The target was a YdeI/OmpD-associated family protein from Alphaproteobacteria.

Target sequence: MSYFPYRFEGEIVHHDVGSETYAYTVVFLPGELAQKLPLKTYPRLRVSGEIGEHPFEAALTPVRGCWYILLSRKMLRTLGSGVGDIVEVCFDIADQDAVNVPKALQEALSANRKMDRLWKAQTAGKQRGLAYRVASAKTLATQNKRISEVFGILSGKLDMRGKPVD

Starting antibody Fv, with heavy (HC) and light (LC) chains each numbered sequentially: VH: QVQLVQSGAEVKKPGSSVKVSCKASGYTFSSSVINWVRQAPGQGLEWMGWILLVTGNTYYNPKFKGRVTITADKSTSTAYMELSSLRSEDTAVYYCARGTLGVGGYYWGQGTTVTVSS VL: DIVMTQSPDSLAVSLGERATINCRSSQSLVDFDGNILLEWYQQKPGQPPKLLIYKASNRFSGVPDRFSGSGSGTDFTLTISSLQAEDVAVYYCFHLLQGPDTFGGGTKVEIK

Computed backbone of the complex, before any changes:
């Protein structure tokens, strides 16, 4: 369990801002632990590790000088846990530039020097979002459509929703 | 109904310390923050700091850093604010306010008057 | 530090007329999720402050609909559409974007 340099026990809570606001299920980092992390350089520091005995990857998300880890529905189900329960979180700092690019998108970028250059000019966060758009496709036809949308977004012909600019 | 009940009024000499308590009761949001705010006679509101109850994280107004300590006892739902090295300009009403990280104070305590005089 | 500047310092308004209070922040109050972390508080003599508006425009539970908040970025307004006698109070804007959290200087509202 202690193979990760950072660890804490956290209570699962709702993070909300009122009755109409979308509520997240989260664990907050202890302030002393947050002080040991390069959060000035990486305000949304990517980390990887385990919650309980289950692997996770996340960005530490800032709010009002605190940071939290968002717990997905899948993770909560896997843990068998909910609001009010205490979980152990262990993690290390992840590669801030790592992006899992689907093979089809990687091949399409390799075949188009202009698009590859535009891709490499994007932040890792933007690249992850665009890569997910392709990775979430369930059919080859949808995947190819999503790759075309990515190229449209990169070239400025489409907005982030895939709609024509102007 | 959420209520915040603060400790009673205090009269203190310069150089001493005061510790004000704030006990919460009733249903509350799971990620509660307790803010401490003061108001000198005839003056505006001044934020002193807060504590996130679930973690114990604190944040202080730098104006008070070194003199203010905010703590909490989660088992009794009570927050504390201690102000040291008191001066006459610390004479004020001290409020606690319960909110979240996204809202400063849904509910406020009744206030605690602290008078600092020779 | 984020400086909060309220205007006017005091305001006299006839019953039933519109009262407008302005608050300006020295920098944007929009957080990473797009929330505007600006609040309005009402304080009557001898009472603790009471939350009116959170996230710039959301009325807190039990606040009459004659109170509204608006604005974005650095410029914010609290409006009382039809002033009532019970609205005589001092009004404060407050930000909670990042520490230190700060209040505006306050606006005293009175009946003309």

All structures and outcomes here were predicted computationally, and none was checked by experiment.

The first mutant was HC V54K/T100Y with LC L96E. In the starting design, the initial baseline, HC V54 lay against target E11, V13 and F28, HC T100 hydrogen-bonded to target D16 and R64, and LC L96 rested on R64. With these mutations, the antibody was predicted to bind far less readily. It could not be placed reliably on the target, so no single mutation could be blamed.

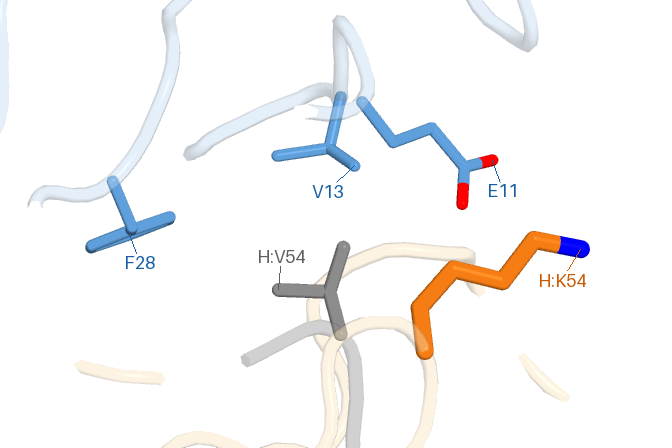
HC V54K beside target E11, V13 and F28, with the old side chain in gray, the new one in orange and target residues in blue. The close-ups each come from a single predicted structure, whose polar contacts are dashed; the text goes by what most predictions agree on, which may be fewer bonds.

Next came HC V54Y/L101V with LC F32E. Besides HC V54, this changed HC L101, which nestled among target F28, V63, R64 and C66, and LC F32, which leaned on target R44. The combination appeared to impair predicted binding severely and was dropped. Again no dependable pose emerged. Disturbing several nonpolar contacts together may have removed too much support.

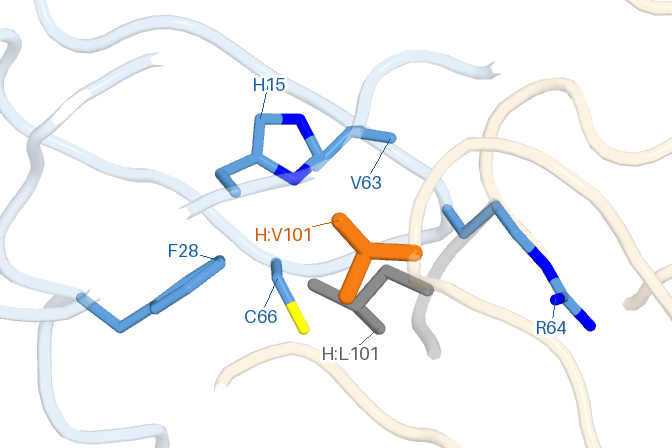
HC L101V with target H15, F28, V63, R64 and C66.

HC S30M was combined with LC Y54S/L96E. HC S30 had only grazed target V13, while framework residue LC Y54 covered target G18 and LC L96 met target R64. My read was a loss in predicted affinity, and the baseline stood. The placement was too uncertain to explain why, though offering the target arginine a glutamate had evidently not rescued the combination.

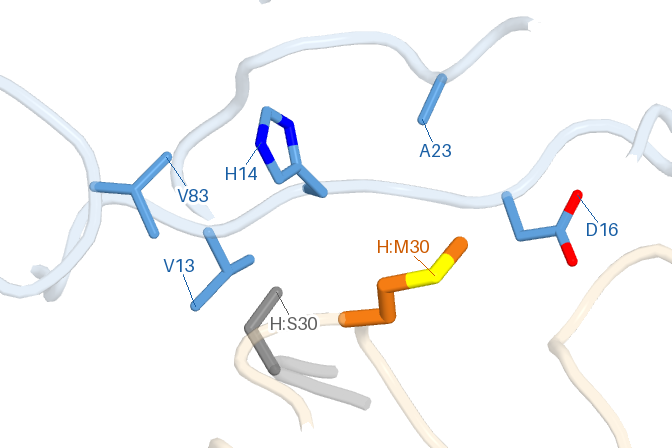
HC S30M with target V13, H14, D16, A23 and V83.

HC F29L/N57T altered CDR-H1 and CDR-H2. HC F29 had no consistent target contact, whereas HC N57 hydrogen-bonded to the backbone of target L29 and G31. This mutant was predicted to bind more readily and became the baseline. HC L29 still lacked a steady partner, and HC T57 merely brushed target G31 and C66. The contacts did not explain the gain, which came despite the lost hydrogen bonds.

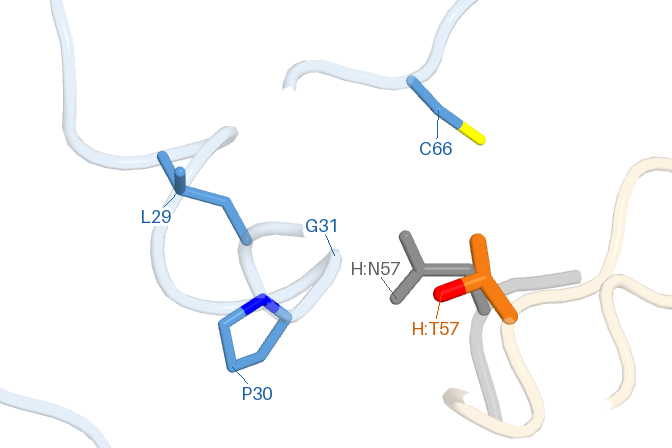
HC N57T with target L29, P30, G31 and C66.

HC S31K replaced a serine that hydrogen-bonded to the backbone of target H14. It appeared to weaken modelled binding and was discarded. The lysine scarcely reached target D16, and the pose shifted. HC T55 and Y59 picked up target V13 and G65, respectively, but HC L101 left target C66 and LC D33 lost its salt bridge to target R44. A long side chain probably did not fit where serine had approached the target strand closely.

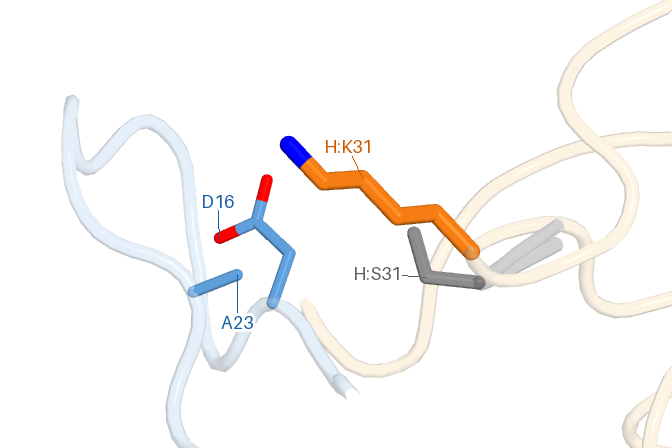
HC S31K with target D16 and A23, the old binder superimposed on the new pose.

HC L29R/V33Y came with LC L96Q. HC L29 had no steady partner, HC V33 skimmed target R64, and LC L96 lay against that arginine. I read the prediction as a loss in affinity, so the baseline stayed. HC R29 grazed target H14 and V83, HC Y33 pressed on target V63 and R64, and LC Q96 hydrogen-bonded to R64. However, the backbone of HC T100 lost its own bond to R64, suggesting that the new partners disturbed an existing fit.

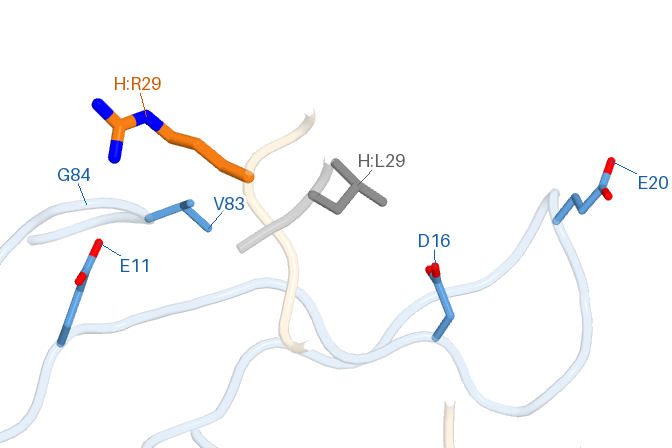
HC L29R with target E11, D16, E20, V83 and G84.

LC D101E lengthened the CDR-L3 acid that formed a salt bridge with target R64. The antibody was predicted to bind about as before, and the baseline was unchanged. Glutamate kept the bridge. Elsewhere, HC L101 gained a backbone hydrogen bond to R64 and HC V103 met target V17, while LC K55 lost its bond to the V17 backbone. The charge seemed to matter more than the length.

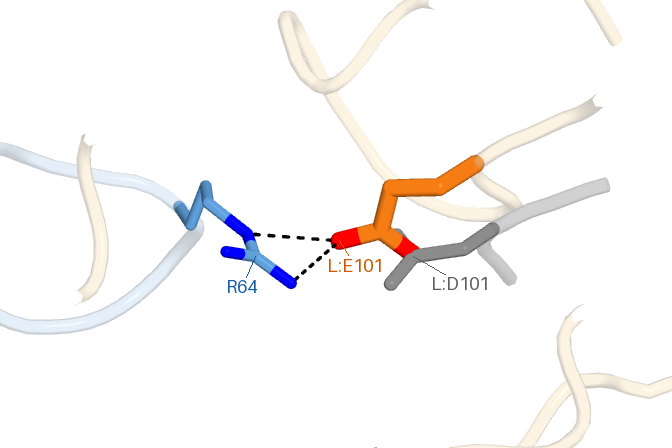
LC D101E with target R64.

HC G102V added a side chain at a CDR-H3 position with no stable target contact. It appeared to improve predicted binding and was carried forward. The valine settled against target D16, and LC K55 gained contact with target G18. A small branched side chain plausibly filled space beside this target loop, and replacing glycine may also have stiffened CDR-H3.

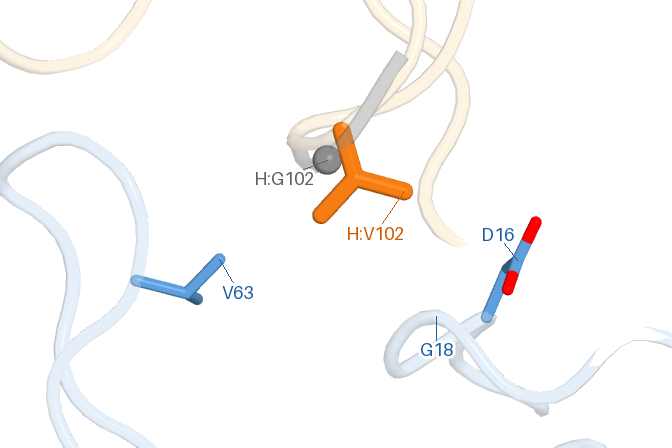
HC G102V with target D16, G18 and V63.

HC L29F restored the original phenylalanine where leucine had by now come to rest on target V83. My read was no real difference in computed affinity, and leucine stayed. Phenylalanine made no lasting contact, HC S31 traded contacts with target H14 and F28 for V13, and HC V102 moved from target D16 to V17. This neutral reversion hinted that HC N57T had supplied the gain in HC F29L/N57T.

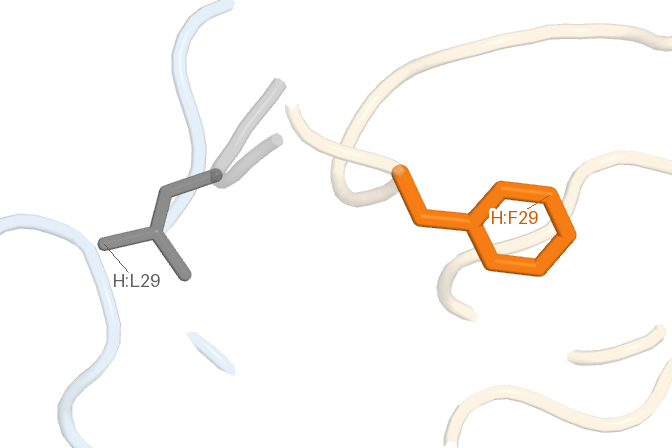
HC L29F, with the old binder superimposed on the new pose and no target residue near enough to draw.

HC G104A was joined by LC G99P/D101E. Neither glycine had engaged the target consistently, and LC D101 was paired with target R64. The resulting antibody was predicted to bind more readily and became the baseline. HC A104 lightly touched R64, LC P99 brushed R64 and target G65, and LC E101 lay along R64 while keeping the salt bridge. HC Y59 also gained a hydrogen bond to the G65 backbone. Since LC D101E alone had been neutral, the glycine replacements may have helped by steadying the loops around the arginine, but neither was tested separately.

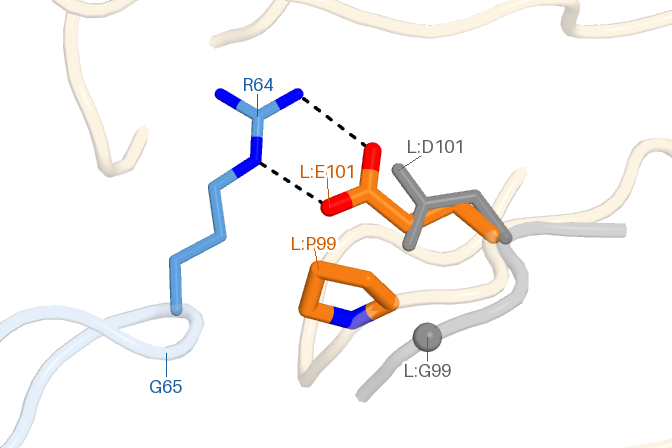
LC G99P/D101E with target R64 and G65.

HC S31N/V54Y/T55Y changed residues facing the target's strands. HC S31 contacted target V13 and the H14 backbone, HC V54 sat on target E11 and V13, and HC T55 on target F28. The trio appeared to impair modelled binding greatly and was rejected. HC N31 kept the serine's contacts, HC Y54 held E11 but not V13, and HC Y55 lay on target G10 and F28, bonding to the E11 and F28 backbone. Farther away, HC T100, HC V102 and LC K55 lost contacts with target D16 and V17, although new LC contacts formed there. The bulky tyrosines may have unsettled the wider fit.

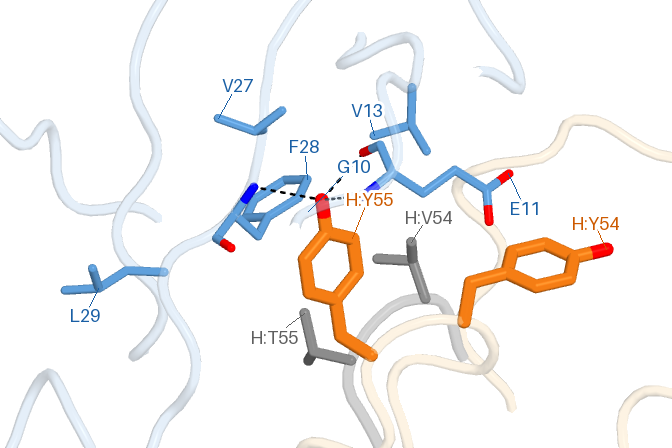
HC V54Y/T55Y with target G10, E11, V13, V27, F28 and L29.

HC S30I/V54N was paired with LC L96Y. HC S30 had skimmed target E11 and V13, HC V54 had sat firmly on both, and LC L96 had flanked target R64. I read this as a loss in predicted affinity, and the baseline held. HC I30 reached target H14 and LC Y96 stayed on R64, but HC N54 hardly met E11 or V13, and HC S31 also let go of V13. Poorer nonpolar cover of that valine was a plausible cause, though not an isolated one.

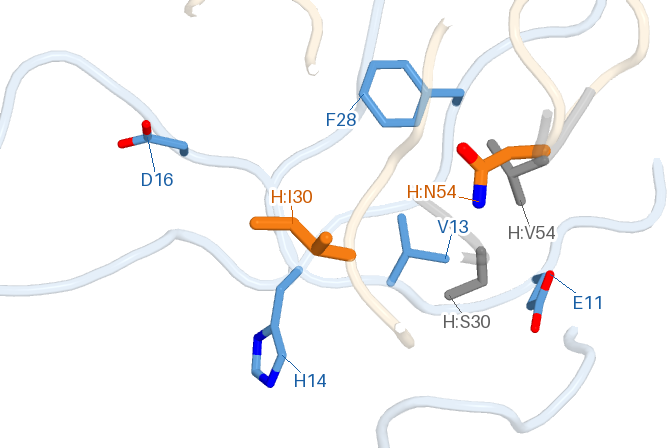
HC S30I/V54N with target E11, V13, H14, D16 and F28.

HC V102D put an acid in place of the valine lying against target V17. The mutant was predicted to bind less readily and was set aside. Aspartate made only glancing contact with target H15, V17 and V63, and HC T100 came away from target D16. A carboxylate was probably ill suited to sitting between valines and near another acid.

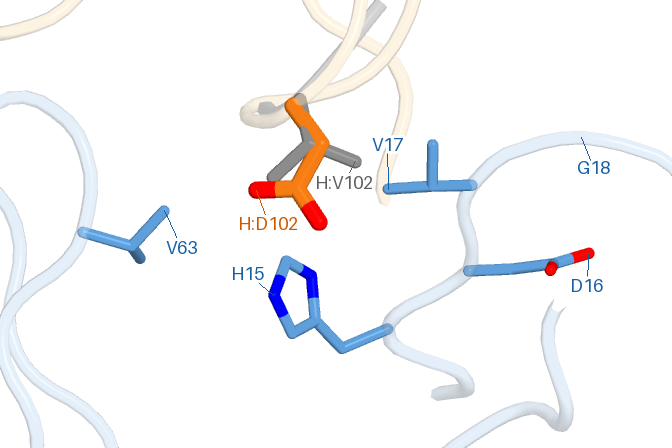
HC V102D with target H15, D16, V17, G18 and V63.

HC L29F was tried again on the current baseline, in which the leucine had no regular target contact. It appeared to have essentially no effect on predicted binding, so leucine remained. Phenylalanine found no partner either, although HC V102 lost contact with target V17. Either hydrophobic residue seemed acceptable here.

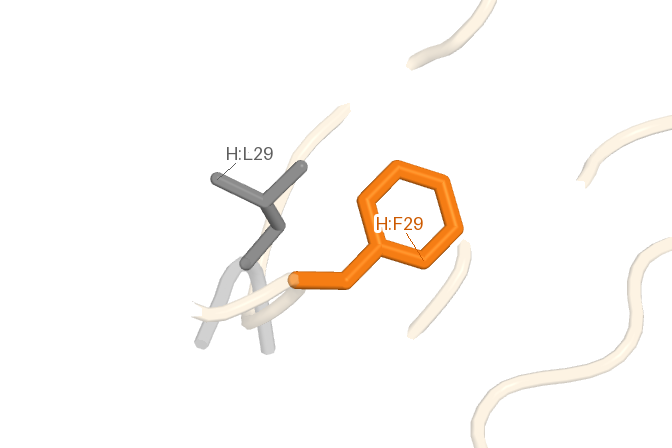
HC L29F, with no target residue close enough to show.

HC T55V swapped a hydroxyl for a methyl group on a residue resting against target F28. My read was no real change in expected affinity, and threonine stayed. Valine made the same contact, suggesting that the compact branched shape mattered more than the hydroxyl.

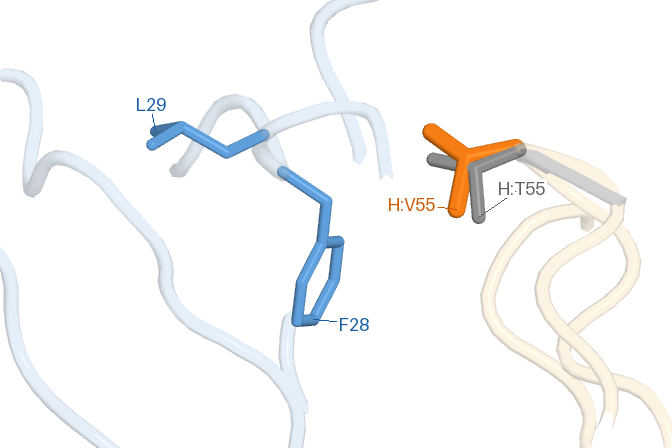
HC T55V with target F28 and L29.

In HC Y59I/L101F, the old tyrosine had lain on target G65 and bonded to its backbone, while the leucine had fitted among target F28, V63, R64 and C66. The antibody was now predicted to bind far less readily, and the baseline was kept. HC I59 contacted C66 instead of G65, and HC F101 gained target H15 but lost C66. HC S31 and V54 also slipped off target V13 and E11, respectively. The missing hydrogen bond, an oversized ring or both could have been responsible.

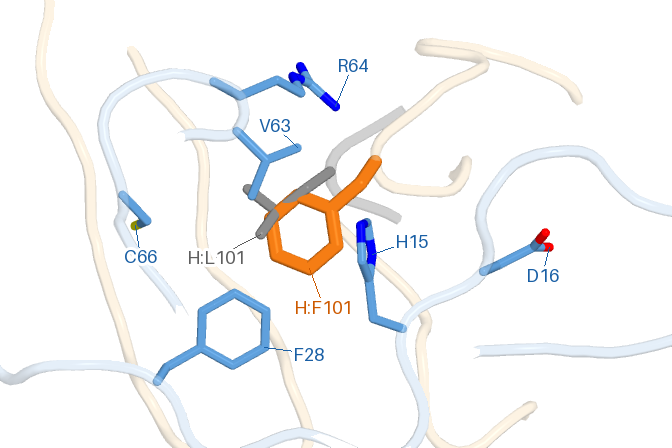
HC L101F with target H15, D16, F28, V63, R64 and C66.

The best design overall carried HC F29L/N57T/G102V/G104A and LC G99P/D101E. Its predicted binding was far better than that of the starting design, and its interface was modelled with moderate confidence.

Final design: VH: QVQLVQSGAEVKKPGSSVKVSCKASGYTLSSSVINWVRQAPGQGLEWMGWILLVTGTTYYNPKFKGRVTITADKSTSTAYMELSSLRSEDTAVYYCARGTLVVAGYYWGQGTTVTVSS VL: DIVMTQSPDSLAVSLGERATINCRSSQSLVDFDGNILLEWYQQKPGQPPKLLIYKASNRFSGVPDRFSGSGSGTDFTLTISSLQAEDVAVYYCFHLLQPPETFGGGTKVEIK

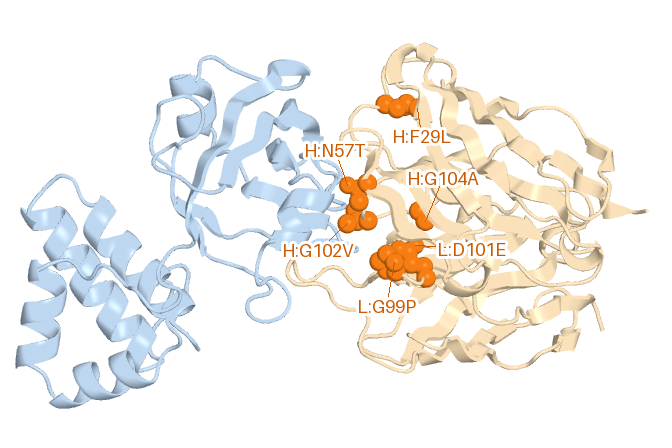
The whole final complex, with the target in pale blue, the binder in pale orange and side chains that differ from the start as orange spheres.

The predictions favored a binder built around target R64, with an acid at LC 101, hydrogen bonds from HC N35 and the HC T100 backbone, and nonpolar support from HC W50, HC L101 and LC L96. Beside it, HC Y59 held the backbone of target G65. Along the target's E11, V13, H14 and F28, they favored compact side chains: serine at HC 31, valine at HC 54, and threonine or valine at HC 55. Near target D16 and V17, valine at HC 102 did better than glycine or aspartate. Threonine at HC 57, alanine at HC 104 and proline at LC 99 were favored within combinations. HC L52 on target F28, HC K74 on E11, HC Y106 on D16 and LC K55 on V17 and G18 also supported the interface but were never varied.

The clearest things to avoid were lysine at HC 31 and aspartate at HC 102, each unfavorable on its own. Every mutant that replaced HC V54, HC L101 or LC L96 also lost predicted affinity, though always alongside other mutations. Overall, the predictions favored keeping those snug aliphatic contacts over trading them for bulkier or more polar side chains, even when new hydrogen bonds appeared.